# Fitting a minibinder to 3-hydroxybutyryl-CoA dehydrogenase

The starting design is a 63-residue minibinder that lays a strand alongside a strand of its target and rests a helix against the neighboring surface. The target is 3-hydroxybutyryl-CoA dehydrogenase from Bacillales, possibly just one domain of it.

Target sequence: MDFQNITIAGSGVLGSQIAYQTAFKGFHVYVYDISAEAIEQAKERISGLKARYRKDLGATEQEVDAAYNRISFSDDLGQAVASADLVIEAIPEVVSIKTDFYQKLGKLAPKKNGLCNELIDPTAKPVC

Starting binder sequence: MKITKVIIFLKNGEAVESSGEDFIDKIVELLKAGTPVEFMEVIFDDGVVATARIFDLEKEANQ

Co-folded model of the target and the binder:
Amino acid sequence: MDFQNITIAGSGVLGSQIAYQTAFKGFHVYVYDISAEAIEQAKERISGLKARYRKDLGATEQEVDAAYNRISFSDDLGQAVASADLVIEAIPEVVSIKTDFYQKLGKLAPKKNGLCNELIDPTAKPVC
Amino acid sequence: MKITKVIIFLKNGEAVESSGEDFIDKIVELLKAGTPVEFMEVIFDDGVVATARIFDLEKEANQ
Repeated sequence: MDFQNITIAGSGVLGSQIAYQTAFKGFHVYVYDISAEAIEQAKERISGLKARYRKDLGATEQEVDAAYNRISFSDDLGQAVASADLVIEAIPEVVSIKTDFYQKLGKLAPKKNGLCNELIDPTAKPVC
Repeated sequence: MKITKVIIFLKNGEAVESSGEDFIDKIVELLKAGTPVEFMEVIFDDGVVATARIFDLEKEANQ
């Protein structure tokens, strides 16, 4: 299957740069974060990368605008991963935030084979 | 700060070096070849290192 739709979970310094570079390479990108406020900050952070790409990489205005236009933003994880071929998790190492993300993702992603269950809890029955 | 180097860690413990320009293409290439990717370390130009985890939703559907 082709990898064309990539979701970046977390939109801080790391996540926003991953997202913009991924979009710059021509992929369709969703940026997920937990709130509308975080999404607005992400839009500002990513929009600022256009100037850096023009200066540092010699990218044209058309190229940087096209890259930005490949990015969609959502504070709804289900929407963000609905078409995703790949998820890149760049969430800060805050246990409650990561736990919430993985619980939501586990409900939305296809079930893993039995290997995943045995790695997490070797006494659990596989759920595939 | 900007991404200057990326080290892609495979589930078998091996690592593949890439760049801030090519890392996503390299990850996709590895996944298309069936090589399981676990996470990457991202190195910024000021020396900061951060980690991003990689989830290939497609491989879970290949059962």

Target residues are always labelled as such; all others belong to the binder. On strand 4, R53 and F55 form backbone hydrogen bonds with target E89 and V87. On helix 1, F23, I24, V28 and L31 cover a largely hydrophobic patch that includes target F3, I18, F27 and L86, while D22 and D25 form salt bridges with target K25. Strand 3 meets target V13, L14 and I18, and the binder's N-terminus reaches target Q17 and R52.

All structures and outcomes here are computational predictions, and none has been measured. Each mutant is made from, and compared with, the best design so far, called the template.

## The paired strand and its flanks

What follows from E21D+A52E, in the loop before helix 1 and on strand 4?

Result: The mutant is inferior by the score, and the starting design remains the template. D21 keeps the backbone hydrogen bond to target Q21. Where A52 only grazes the surface, E52 presses against target I18 and A90, and strand 3 loses contacts with target V13 and L14. A charge in such nonpolar surroundings may be costly, though neither mutation is tested alone.

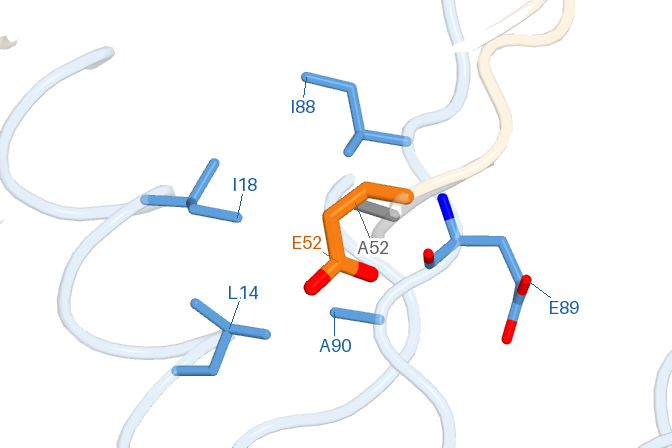
A52E beside target L14, I18, I88 and A90, with the old side chain gray, the new one orange and target residues blue. Throughout, dashed lines are the polar contacts of just the one model drawn; only those that persist from model to model count as bonds in the text.

How does L57M+E58I, on helix 2, fare?

Result: It is expected to be a stronger binder and becomes the template. M57 keeps leucine's contacts with target A84 and V87 and adds target D85, L86 and A109. E58 has no stable partner, whereas I58 rests on target F3 and D85. Both new residues bond to the backbone of target D85, so the gain plausibly comes from longer backbone pairing with nonpolar packing around it.

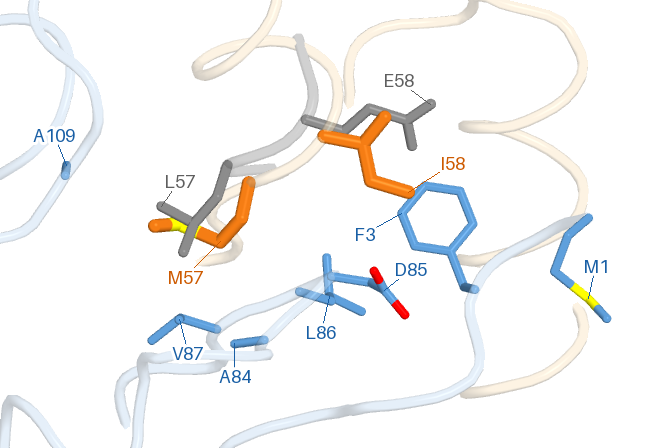
L57M+E58I with target F3, A84, D85, L86, V87 and A109.

What does M40W+N62R, on strand 3 and helix 2, do?

Result: The prediction is a weaker binder, so neither mutation is kept. W40 retains methionine's contact with target I18 and reaches target I88, which I54 stops touching. Position 62 has no lasting contact in either form. The bulky ring may simply displace existing packing.

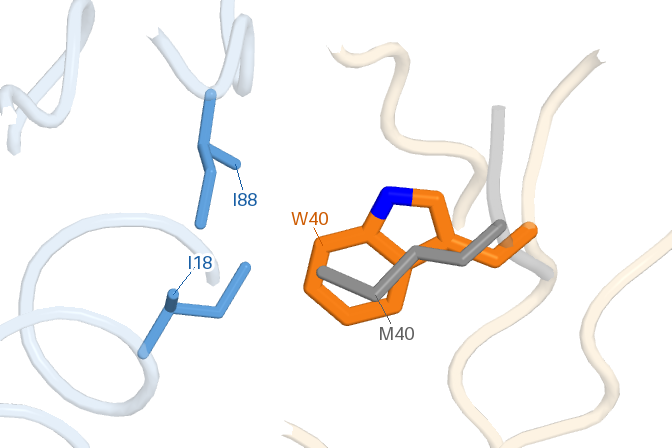
M40W next to target I18 and I88.

What happens with E21I+K32E, just before helix 1 and within it?

Result: This mutant is superior by the score and is the new template. I21 preserves the backbone bond to target Q21 and adds hydrophobic contact with target L57. E32 gives up lysine's salt bridge to target D2, but bonds to that residue's backbone and touches target M1 as well as target F3. Together, the additions appear to outweigh bringing two acids close.

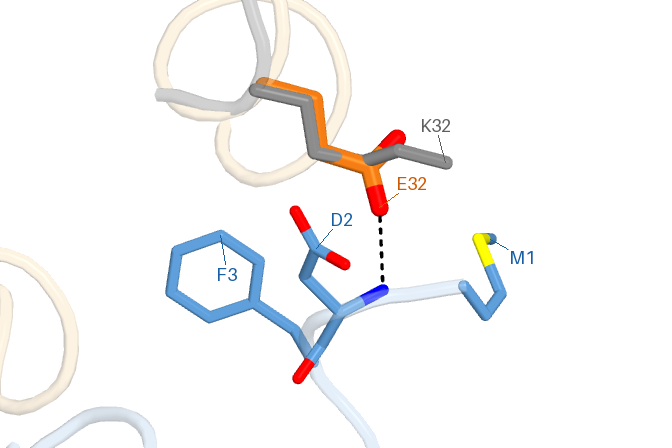
K32E with target M1, D2 and F3.

How does strand 4 respond to R53K+I54S?

Result: The mutant is far inferior by the score and is discarded. K53 keeps the backbone pairing with target E89. S54 also bonds to that backbone but lacks isoleucine's packing against target L86, and F55 loses its packing against target V87. A small polar residue probably leaves this hydrophobic stretch poorly filled, although R53K may contribute.

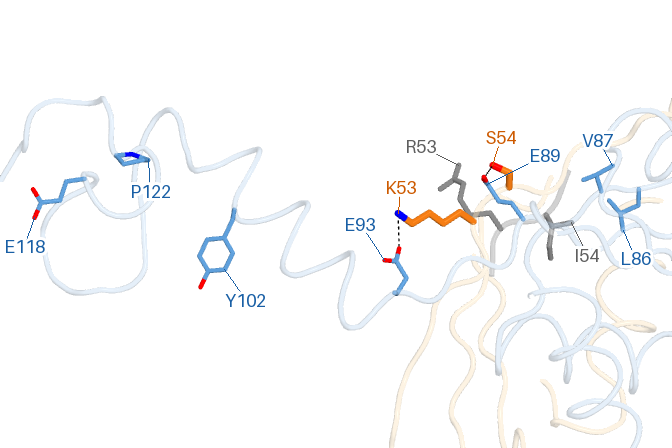
R53K+I54S among target L86, V87, E89 and Y102.

## Helix 1 and the surrounding hydrophobic surface

What is the effect of I24Q+R53Y, on helix 1 and strand 4?

Result: A much weaker binder is expected, and the template stands. I24 nestles among target I6, T22, K25 and F27. Q24 gains a hydrogen bond to target T22 but loses target I6 and K25. Since Y53 preserves the backbone pairing, the likelier cause is a polar amide in a site suited to hydrocarbon.

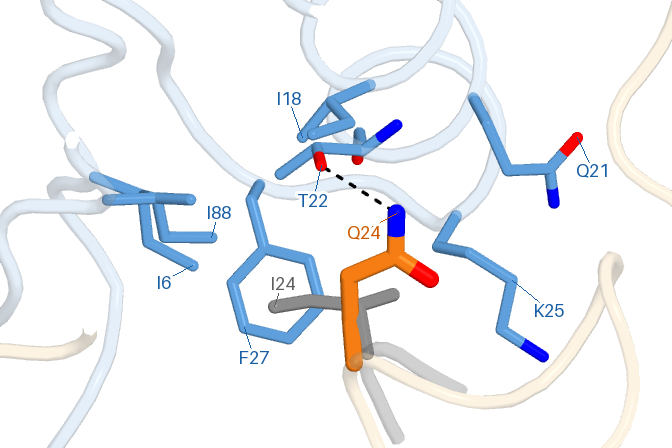
I24Q amid target I6, Q21, T22, K25 and F27.

Where does I21V+I54M, in the loop and on strand 4, leave the design?

Result: It is about level by the score, and the template is unchanged. V21 keeps the bond to target Q21 without reaching target L57. M54 only brushes target L86, which L31 now contacts. That compensation may explain why these nonpolar swaps are tolerated.

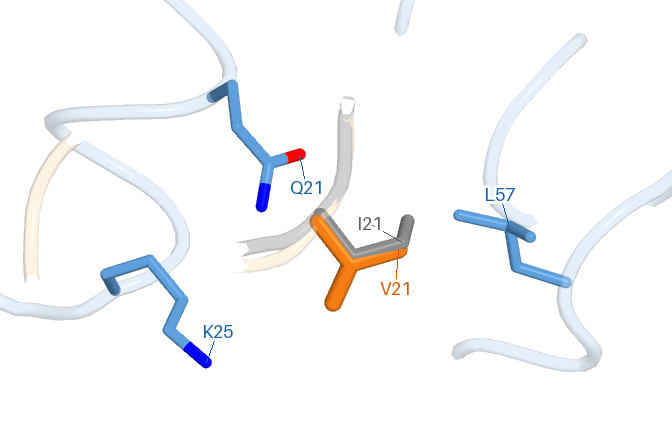
I21V near target Q21, K25 and L57.

What comes of F23Y+D56I, on helix 1 and strand 4?

Result: The pair is inferior by the score and is dropped. Y23 keeps phenylalanine's contact with target Q21 but loses target I18, while neighboring I24 loses target I6 and K25. I56 touches target F3 just as aspartate does. Helix 1 seems less well seated, but the cost cannot be assigned to either mutation.

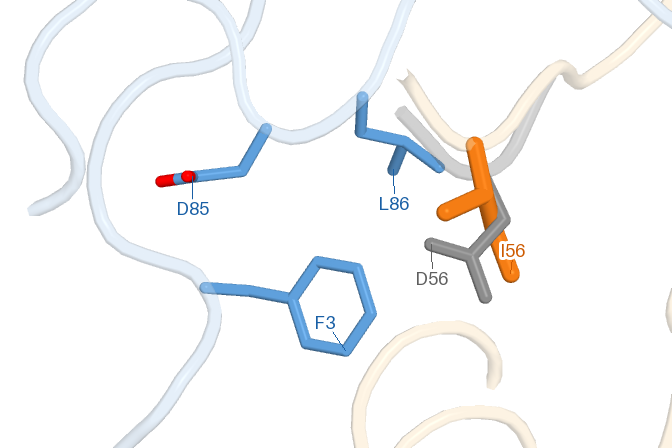
D56I alongside target F3, D85 and L86.

How does L31F+I58L, with one mutation in each helix, compare?

Result: It is expected to bind more weakly and is not adopted. F31 adds target L86 to its contact with target F3, while I54 shifts from target L86 to target I88. L58 loses both the contact with target D2 and the backbone bond to target D85. That missing bond may matter, whichever mutation causes it.

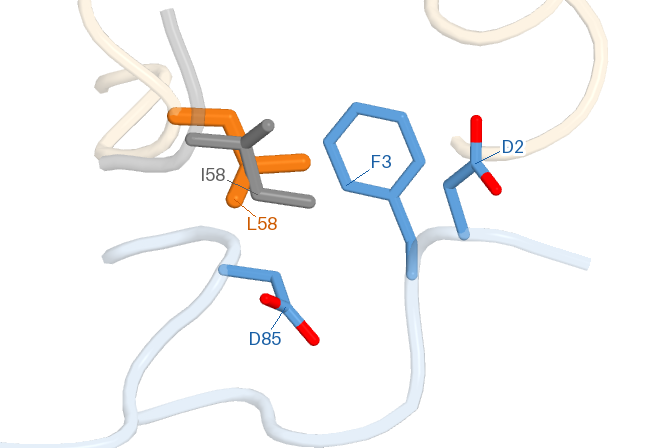
I58L with target D2, F3 and D85.

## The binder's sheet and helix 2

What does M1I+A52R, at the N-terminus and on strand 4, produce?

Result: The mutant is far inferior by the score, so the template stays. I1 keeps methionine's backbone bonds but loses target V13, and I3 lets go of target Q17. Unlike alanine, R52 packs against target L14, E89 and A90 and forms a salt bridge with target E93, but it also approaches the positive target K98. Crowding, repulsion and a loosened N-terminus could all contribute.

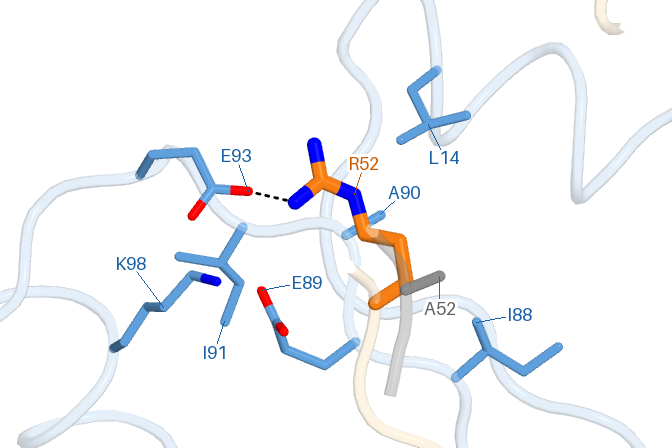
A52R among target L14, E89, A90, E93 and K98.

How does helix 2 take M57L+I58K?

Result: Predicted binding is about the same, and the template is retained. L57 loses methionine's contact with target L86, which L31 picks up. K58 preserves isoleucine's contacts and adds a salt bridge to target D85 and a hydrogen bond to the backbone of target D2. Gains and losses may cancel.

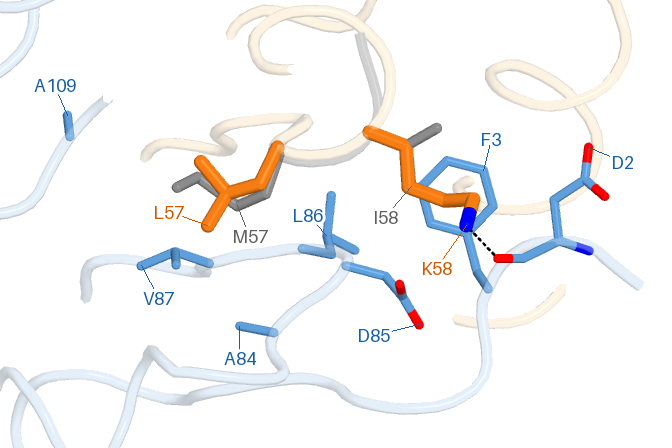
M57L+I58K beside target D2, F3, A84, D85, L86 and V87.

What follows from G20A+V42A, in the loop and on strand 3?

Result: The mutant is superior by the score, and both mutations are carried forward. Position 20 only skims target Q21, before and after. A42 largely withdraws from target L14, while A52 settles against target A90 and I54 moves from target L86 to target I88. The direct contacts do not explain the gain; a stiffer loop or a better-seated sheet is possible.

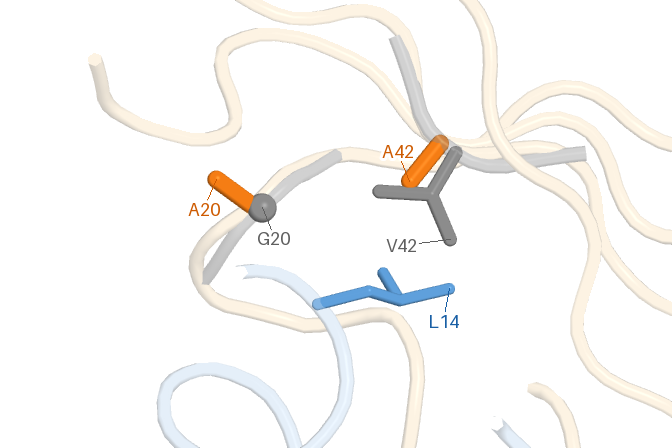
G20A+V42A, shown with target L14.

What about A42Y+Q63I, on strand 3 and at the C-terminus?

Result: This is expected to be a weaker binder and is set aside. Y42 packs against target L14 and I18, but M40 loses target I18 and I54 loses target I88. Position 63 still has no steady partner. The large ring appears to compete with its neighbors for space.

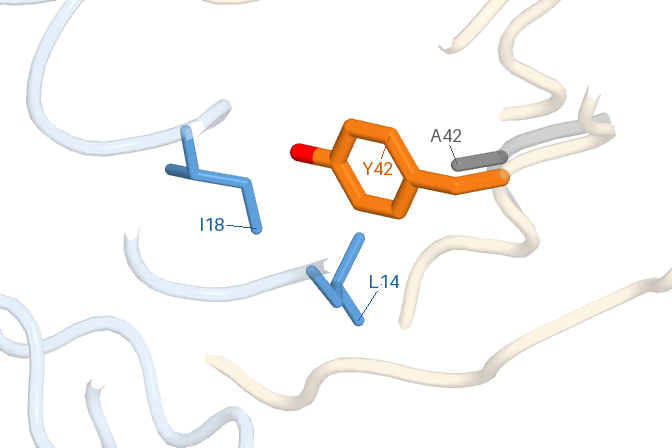
A42Y next to target L14 and I18.

How does F55I+E60L, on strand 4 and helix 2, perform?

Result: A stronger binder is predicted, and it becomes the template. I55 retains the backbone bond to target V87 and the packing against target V87 and Y102, while exchanging target E89 and L119 for target L105. L60 lightly brushes target A109 and P110, where glutamate has no stable contact. Isoleucine may fit this hydrophobic site better, though removing the charge at 60 could also help.

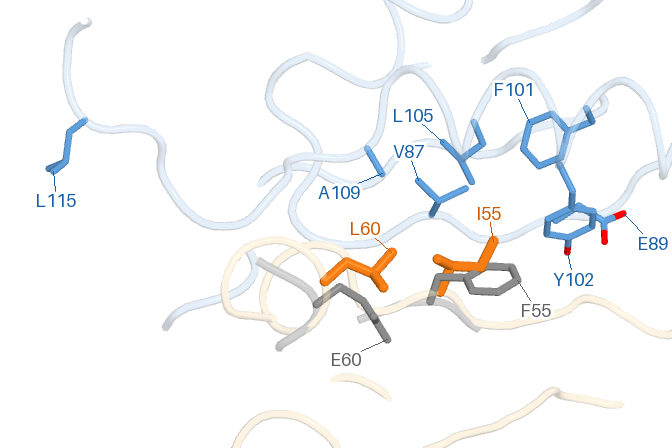
F55I+E60L with target V87, E89, Y102, L105 and A109.

## Both sides of the target's strand

What is the outcome of E32H+I55G, on helix 1 and strand 4?

Result: The mutant is expected to be a much weaker binder and is rejected. H32 still touches target M1 and F3, with its hydrogen bond moving from target D2 to target M1. G55 keeps its backbone bond but loses all packing against target V87, Y102 and L105, and I58 loses its bond to target D85. Glycine probably both empties the site and loosens the strand.

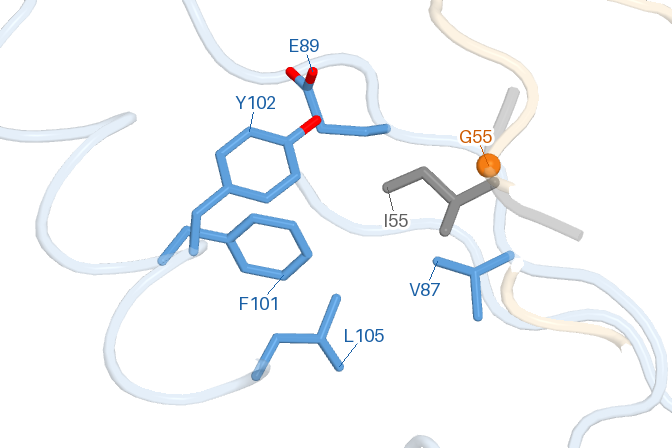
I55G near target V87, F101, Y102 and L105.

How does helix 1 respond to F23Y+V28I?

Result: The two designs are comparable by the score, so the template holds. I28 covers target F3 and F27 as valine does, and Y23 this time keeps both target I18 and Q21. I24 again loses target I6 and K25, perhaps offset by a new backbone hydrogen bond from I21 to target K25.

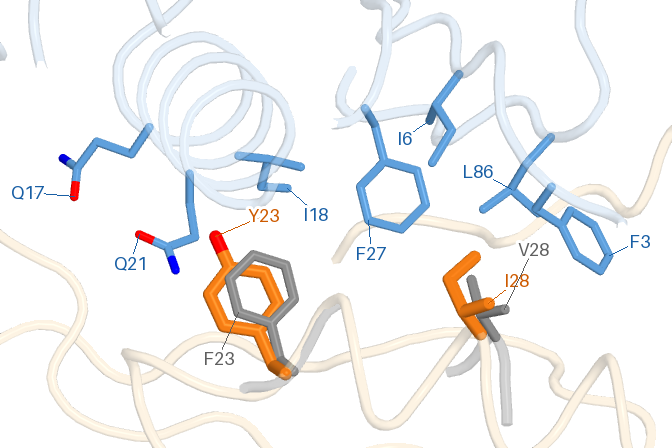
F23Y+V28I with target F3, I18, Q21 and F27.

What does R53Q+I54V do on strand 4?

Result: Expected binding hardly changes, and neither mutation is adopted. Q53 maintains the backbone pairing with target E89 and also packs against it. V54 gives up target I88 and only grazes target L86 and V87. Unlike serine, valine is nonpolar and favors strands, which may explain the tolerance.

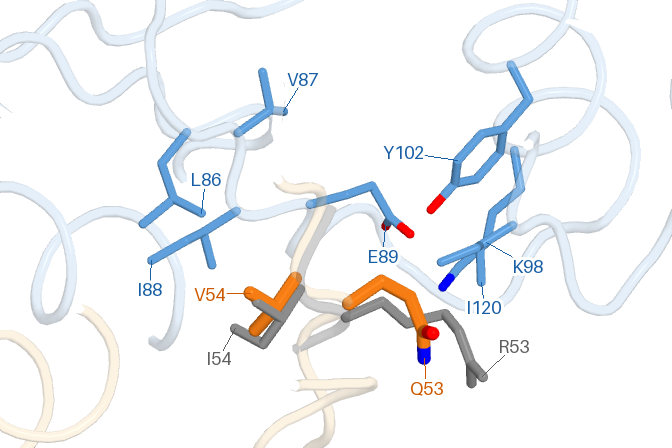
R53Q+I54V along target L86, V87, I88 and E89.

What happens when I21E+M57L restores the starting residues at these loop and helix 2 positions?

Result: The mutant is inferior by the score, so I21 and M57 stay. Their backbone bonds survive, but E21 loses target L57, and the binder's L57 lacks methionine's reach to target L86 and A109. This suggests that nonpolar coverage matters at one or both sites.

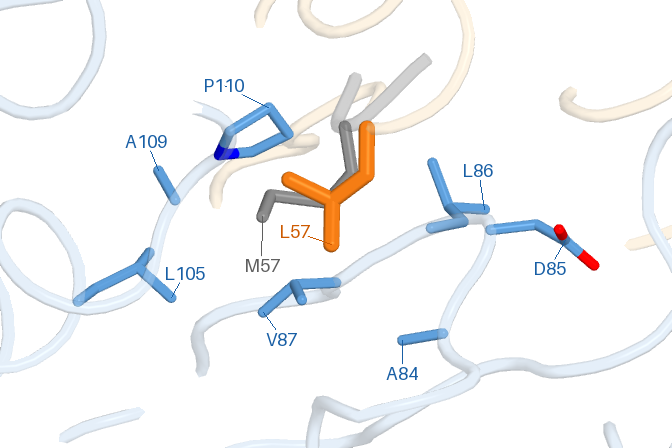
M57L beside target A84, D85, L86, V87 and A109.

How does R53F+I58L, on strand 4 and helix 2, compare?

Result: It is roughly equal by the score and does not replace the template. F53 keeps the backbone bond to target E89 and adds contacts with target P122 and T123. L58 reproduces isoleucine's contacts, including the bond to target D85, so leucine here need not break that bond.

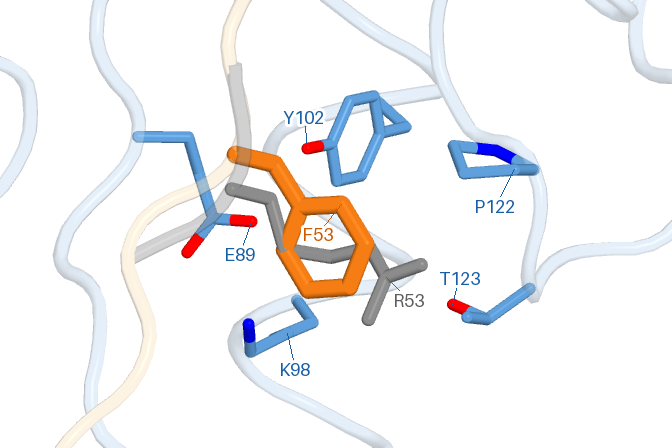
R53F with target E89, P122 and T123.

## The whole interface

The best design carries G20A+E21I+K32E+V42A+F55I+L57M+E58I+E60L. It is far superior to the starting design by the score, and its interface is predicted with confidence.

Final binder sequence: MKITKVIIFLKNGEAVESSAIDFIDKIVELLEAGTPVEFMEAIFDDGVVATARIIDMIKLANQ

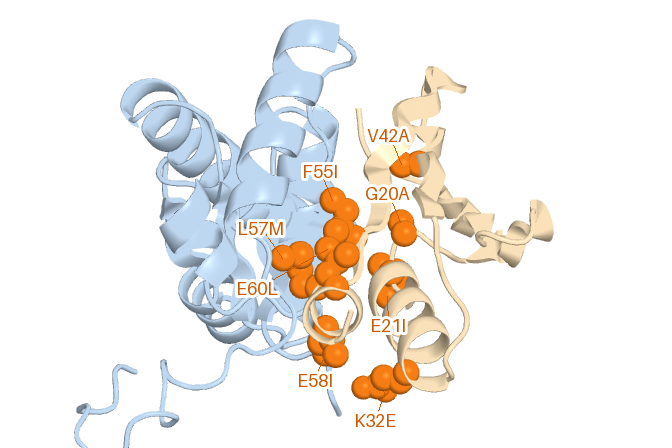
The final complex, with the target pale blue, the binder pale orange and side chains that differ from the start as orange spheres.

Because the mutations come in pairs, preferences at single positions are inferences. The predictions favor a binder whose backbone pairs with target E89, V87 and D85 through positions 53, 55, 57 and 58. Around that pairing they favor a nonpolar residue at 54, isoleucine at 55 facing target V87, Y102 and L105, and methionine at 57. Position 58 accepts isoleucine, leucine or lysine in suitable combinations, all able to pack against target F3. Position 53 seems to act mainly through its backbone.

On helix 1, the predictions favor hydrophobic residues at 23, 24, 28 and 31. The best design also keeps acids at 22 and 25 beside target K25, while I21 and E32 extend the contact at either end. The sheet does best with methionine at 40 and alanine at 42 and 52.

The changes to avoid, by these predictions, are large aromatics at 31, 40 or 42, long charged side chains at 52, polar residues at 24 or 54, and glycine at 55. An added hydrogen bond or salt bridge is no reliable substitute for the nonpolar packing it disturbs.